Q: The target is a bacterial DNA-binding response regulator: MSARISVVIADDHPIVLDGLESVLRLAPDMEICARCVNGAEALDAVRAHQPDVLVLDIRMSRLDGFQILGEMRTGGSATRVVILSAALSDEDVLAALRLGARGIVPKEVAPEQVVEAIRSVHTGEQWVEPRISARLLGAAARGGDAGDAAEALTPREIELVKLVAAGLRNKEIAAKLSITEGTVKLHLHHIYRKLKVQSRVELALYERSRDRFSRE

The starting design is a 64-residue minibinder: SLSWREYGDAIWALYEGPMTPEALAVAERFLREIEANRAGFPPPEYRLHVVFLREYIAEARRRQ

A model of the two together, with the target as the first chain:
């Protein structure tokens, strides 16, 4: 009997938790360890259960959700985070990825994508909803000639972006480029790191919003 | 030691795991091995692995 993926779900809307629970119960490879209505409960549950995956609403409390990510990263937690949130801006996505989130799922998409994201993240992949991924990677490809401190995408990175935009999965990209899946993941990680650097203004605004005064 | 393709999976495994003193030692060994065999790597993968490992090692040392 294979071990089930242990999952904690956290959202301050009980109806969202009910919906997630219903969807995840249909997935025989998953087990819900806890459901949490706030960030403090989420951190407690992660410590108590050491789940494989945390599904986290970053918008429960904007500062609280990013704070949870930051504390998990600093604490060396092995739990992988899937963000499930409404109205994700590009800045929010980049900030979450910088803080170690491995999955980005808008609440507006089909519930099956949450299940897919959990499975992908559990196997060590990043899962970013395809429209968000294509938008972020497309913007990075267009910015290749920027004269700012931002680092341009290399020809290899542009090649990878095009394959992602064409809908190929990491295994298919690896086969096409004659590299391993691990190397594909390293390339994608590096591309997303460049996007964070290319958004220095957005990063500065994010850091100021954590200081409370710069938010408005 | 590892073939040039195998380093990708091994380095990703380091990234996924905890940043321990043992992981730091492995990362330092990988970097030495890769730099010693530069010609054995396609240039994009060489640069990718070296940059990643250097950043990983620097972060691991800061945590100690």

Where do they meet?

A: Mainly along target residues S178 to R193, a loop and the helix after it, plus nearby R156. The binder uses its first and third helices. All structures and binding outcomes here are computed predictions, not measurements.

Q: Does predicted binding rise after the binder edits I11Q and W12A?

A: No, it falls sharply. Binder I11 and W12 originally cover target L186, with W12 also against K185. The variant has no reliable pose, but polar glutamine and tiny alanine probably strip away that hydrophobic cover.

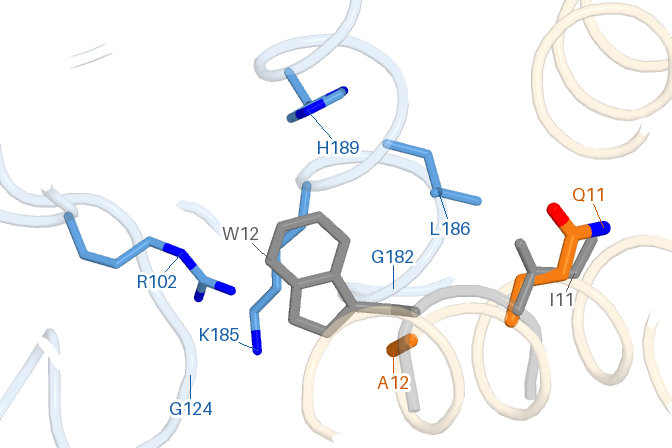
I11Q and W12A are overlaid on the earlier pose, with old side chains gray, new ones orange and target residues, including K185 and L186, blue. Each close-up shows one of several predicted models, with close polar atoms joined by dashes; a bond that most other predictions lack is treated as absent in the text.

Q: What's the likely effect of E45L with L48I?

A: A large loss in predicted binding. Binder E45 forms a salt bridge with target R156 and a hydrogen bond with H187, and leucine can do neither. Isoleucine may also fit differently against target L186, H187 and H190.

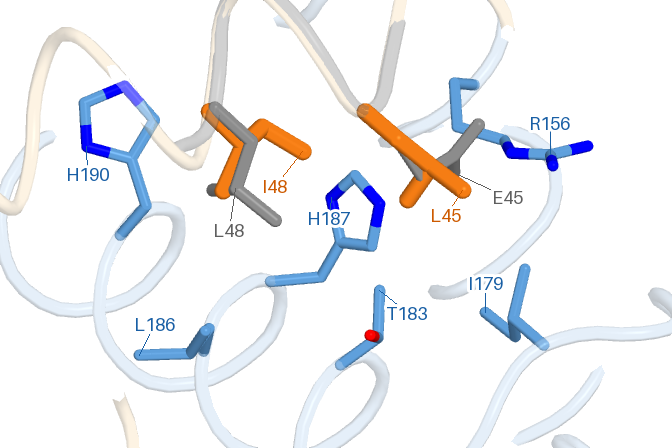
E45L and L48I are overlaid near target R156, L186 and H187.

Q: What is the expected affinity change for W12T with E45Y?

A: A large decrease. Threonine lacks tryptophan's broad surface and tyrosine lacks glutamate's charge, so both contacting helices probably lose their grip.

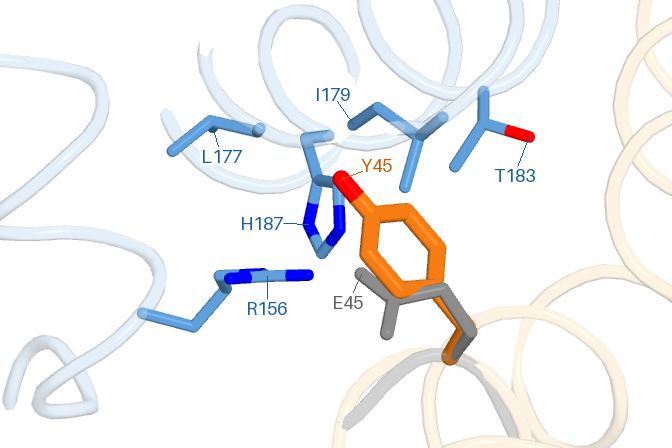
E45Y is overlaid near target R156, I179 and H187.

Q: Is weaker binding predicted for R5A with I11M?

A: Yes, it is predicted to be much weaker. Binder R5 hydrogen-bonds to the backbone of target S178, which alanine's side chain cannot do. Methionine stays hydrophobic, but may sit less snugly on target L186.

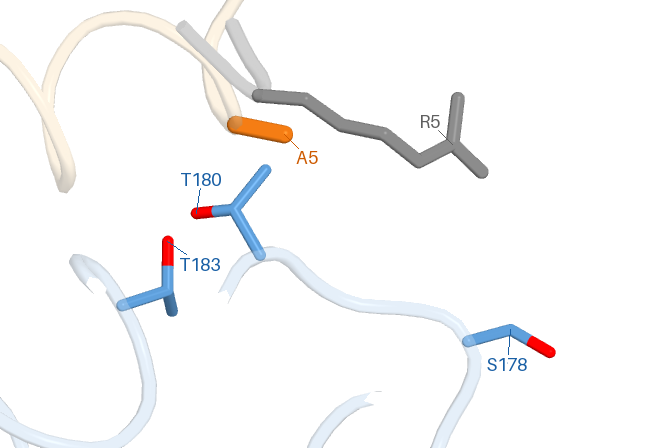
R5A is shown with target S178, T180 and T183.

Q: Does modelled binding rise after D9A and E16D?

A: No, it drops steeply. Binder D9 hydrogen-bonds to target T180 and the G182 backbone, at the start of a helix, where a negative charge is often welcome. Alanine cannot do this, and shortening binder E16 may strain its salt bridge with target R80.

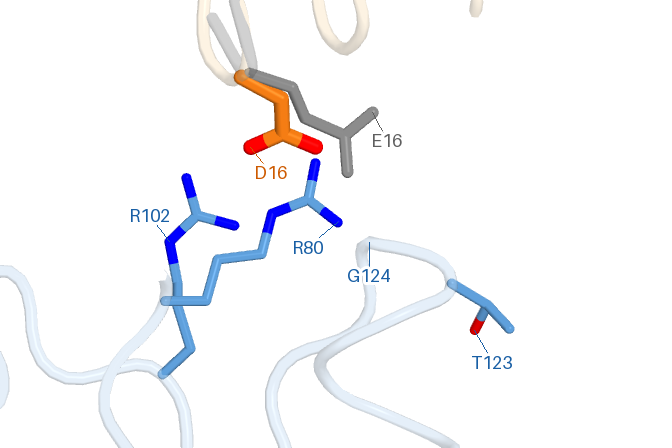
E16D is overlaid near target R80 and R102.

Q: What's the likely effect of D9T with W12S?

A: Likely a heavy loss. Threonine's hydroxyl may not reproduce aspartate's hydrogen bonds, and serine seems too small to span target K185 and L186.

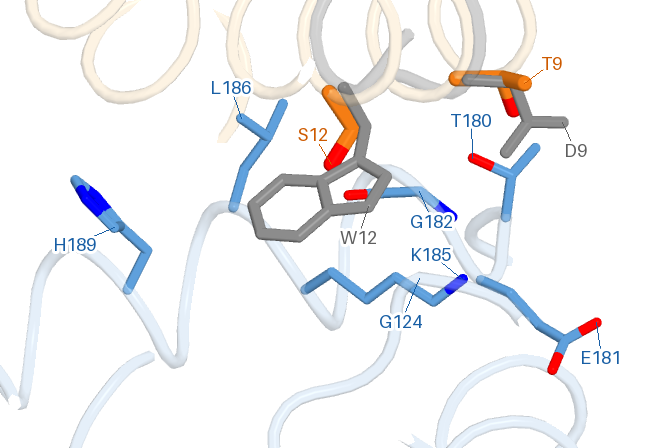
D9T and W12S are overlaid near target T180, G182, K185 and L186.

Q: What affinity change is expected when D9T comes with P44K?

A: A large decrease again. Binder P44 rests against target R156, so lysine there could add charge repulsion to the loss of the aspartate.

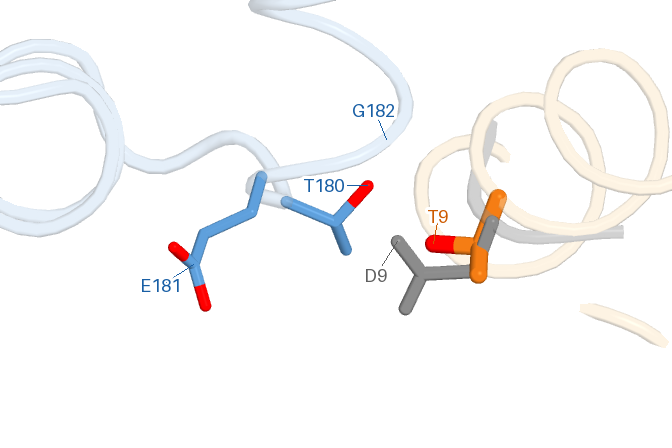
D9T is overlaid near target T180, E181 and G182.

Q: Is W4S with D9H expected to bind less well than the best design so far?

A: Yes, far weaker binding is predicted. Serine probably cannot replace binder W4 against target I179, while histidine may be too bulky beside target T180.

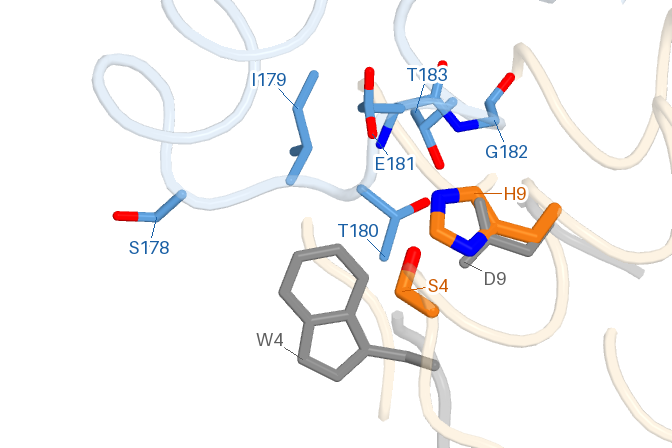
W4S and D9H are overlaid near target I179, T180 and G182.

Q: Does computed binding rise after Y15E and L48F?

A: No, it falls a long way. Binder Y15 both leans on and hydrogen-bonds to target H189. Glutamate gives up the ring, and phenylalanine may crowd target L186, H187 and H190.

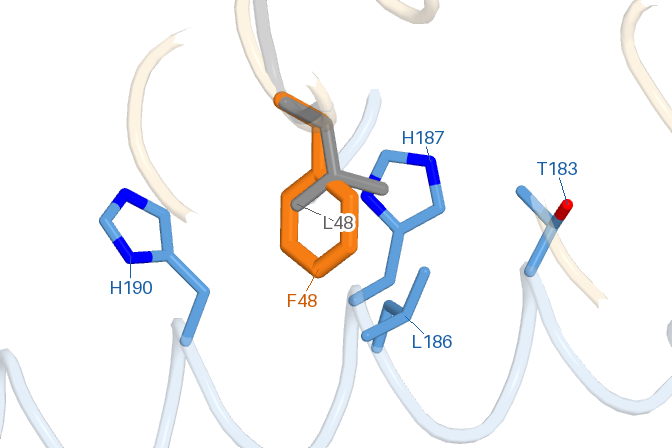
L48F is overlaid near target L186, H187 and H190.

Q: What's the likely effect of I11Y with H49N?

A: Likely a major loss, so the starting design remains the best so far. Tyrosine may be too large where binder I11 meets target L186. Binder H49 only grazes target T183 and L186, so its contacts explain little.

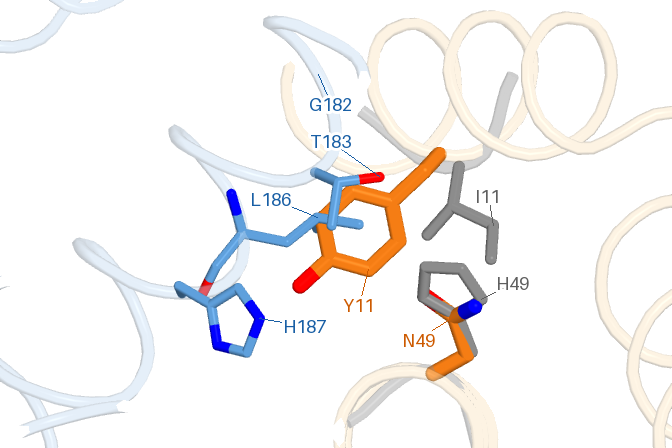
I11Y and H49N are overlaid near target T183 and L186.

Q: What is the expected affinity change for L48V with H49F?

A: A large increase, and both edits carry forward. Binder F49 now sits firmly against target T183 and L186, which histidine only brushed. Binder V48 keeps contact with target L186 and H187 but lets go of H190. Fuller hydrophobic packing plausibly explains the gain, though neither edit is tested alone.

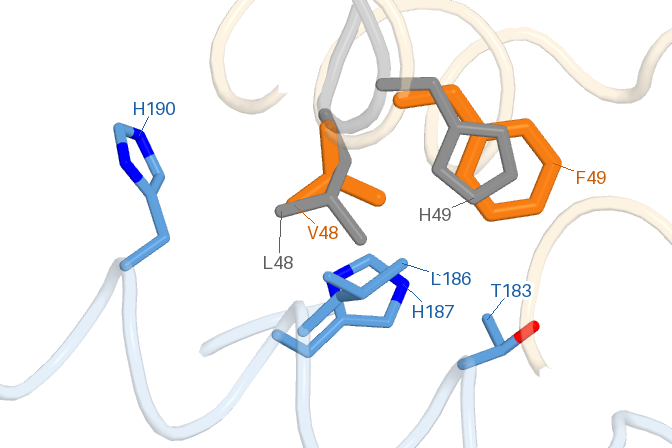
L48V and H49F are shown with target T183, L186, H187 and H190.

Q: Is weaker binding expected on adding D9I and V48F to that design?

A: Yes, it is expected to be far weaker. Isoleucine cannot form binder D9's side-chain hydrogen bonds, and phenylalanine may overfill valine's place against target L186 and H187.

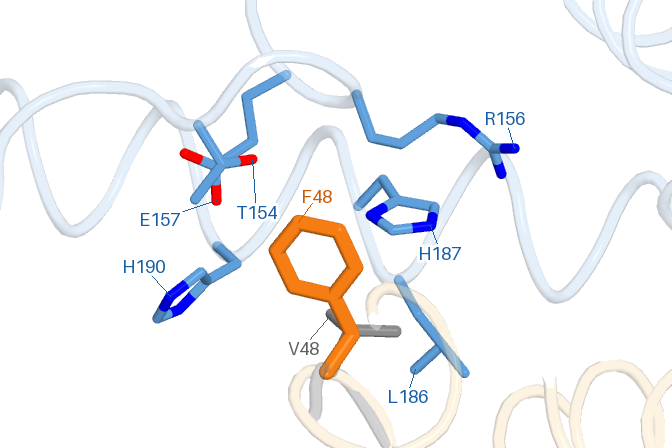
V48F is overlaid near target L186, H187 and H190.

Q: Does predicted binding rise after W12T and Y15R?

A: No, it falls sharply. In the best design so far, binder W12 lies across target G182, K185, L186 and H189, and binder Y15 also touches H189. Removing both rings probably leaves that face poorly covered.

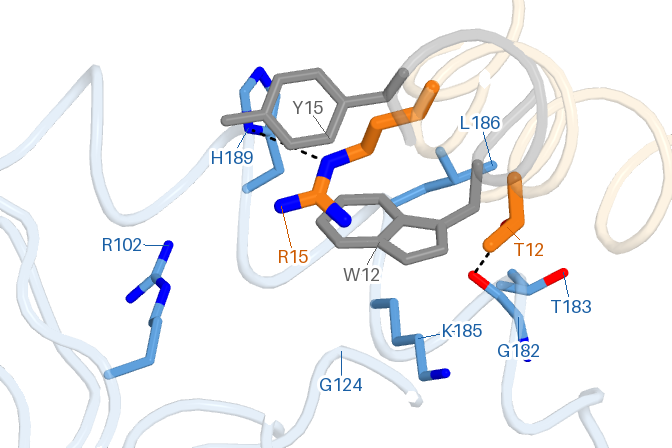
W12T and Y15R are shown with target G182, K185, L186 and H189.

Q: What's the likely effect of R38K with F52S?

A: A gain in predicted binding, and both edits are kept. Binder position 52 trades packing against target L186 and H189 for a hydrogen bond to H190, while binder Y15 gains contact with L186, perhaps compensating for the missing ring. Binder loop position 38 makes no lasting target contact before or after, so serine is the likelier cause, though it is not isolated.

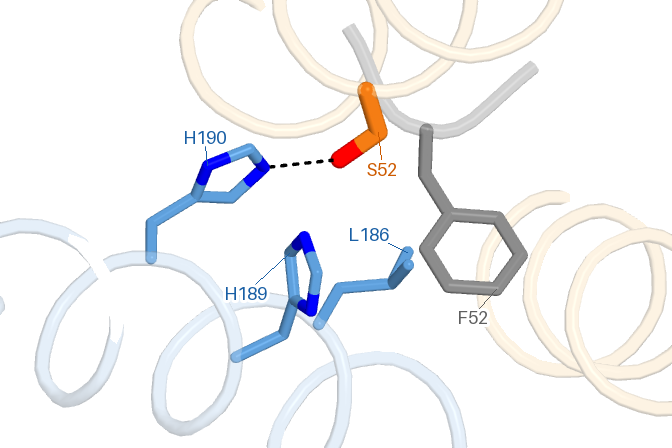
F52S is shown with target L186, H189 and H190.

Q: What affinity change is expected from adding E45N and E55L?

A: A large decrease. Binder E45 pairs with target R156 and H187, and binder E55 with target R193 and H189. Neutral replacements cannot form the salt bridges to those arginines, which probably accounts for the drop.

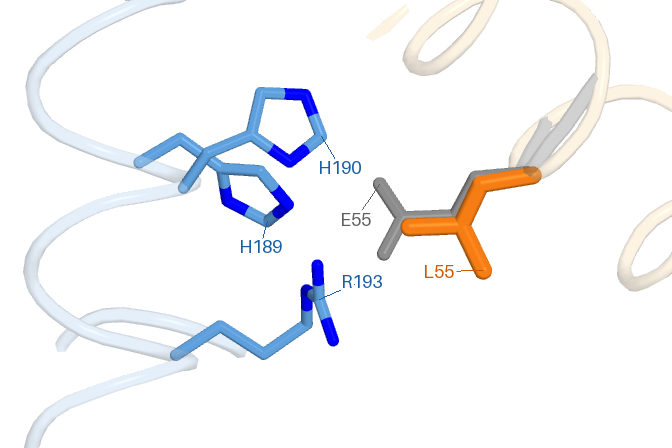
E55L is overlaid near target H189, H190 and R193.

Q: Is the I11S and S52N variant expected to bind less well?

A: Yes, much weaker binding is predicted. Serine offers target L186 little of isoleucine's hydrophobic surface. Asparagine can hydrogen-bond, but may not meet target H190 as binder S52 does.

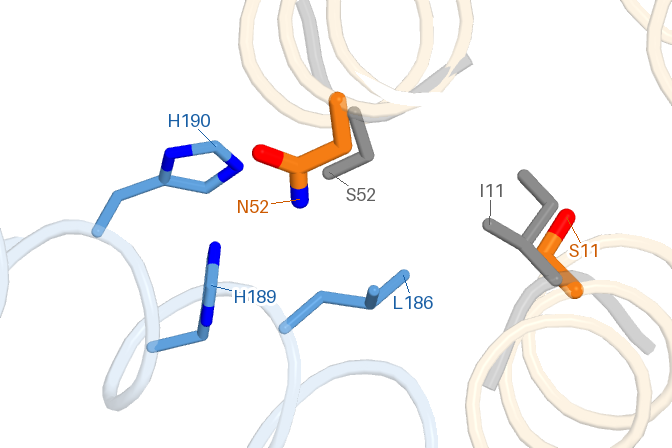
I11S and S52N are overlaid near target L186, H189 and H190.

Q: Does modelled binding rise after R5F and I11R?

A: No, it drops steeply. Phenylalanine cannot replace binder R5's hydrogen bond to the target S178 backbone, and arginine probably puts a charge against hydrophobic target L186.

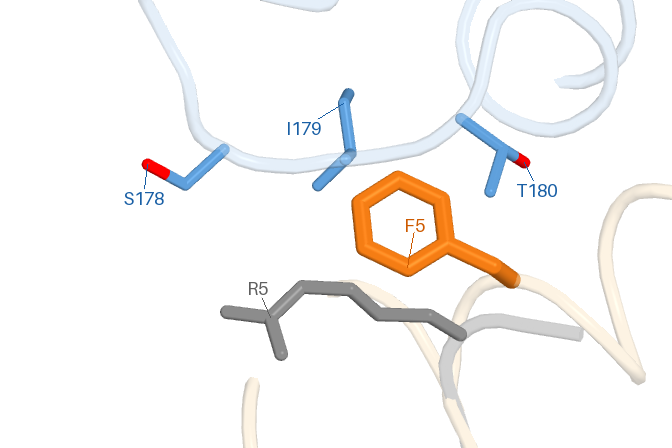
R5F is overlaid near target S178, I179 and T180.

Q: Which design is best overall?

A: The one carrying R38K, L48V, H49F and F52S. It has a confidently modelled interface and is predicted to bind far better than the start: SLSWREYGDAIWALYEGPMTPEALAVAERFLREIEANKAGFPPPEYRVFVVSLREYIAEARRRQ

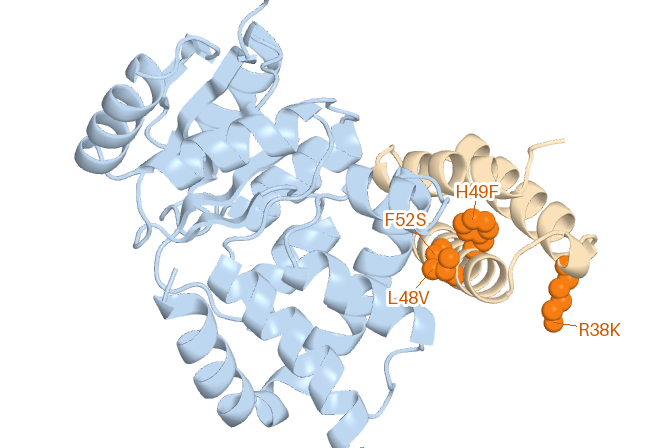
The final complex shows the target in pale blue and the binder in pale orange, with changed side chains as orange spheres.

Q: What does this target want from a binder?

A: The predictions favor hydrophobic cover around target L186, supplied by binder I11 and V48 and the rings of W12, Y15 and F49. Binder W4 adds packing against target I179, and binder P44 against target R156.

Around that core, they favor matched polar groups on the binder: arginine at 5 for the target S178 backbone, aspartate at 9 for target T180 and G182, a small hydrogen-bonding serine at 52 for target H190, and glutamates at 45 and 55 for target R156 and R193.

They disfavor variants that shrink binder W12, replace D9 or I11, neutralize E45 or E55, or put phenylalanine at 48. Because the edits come in pairs and none of the disfavored variants has a reliable pose, these warnings are inferences, strongest at binder positions 9, 11, 12 and 45, where several different replacements all accompany large predicted losses.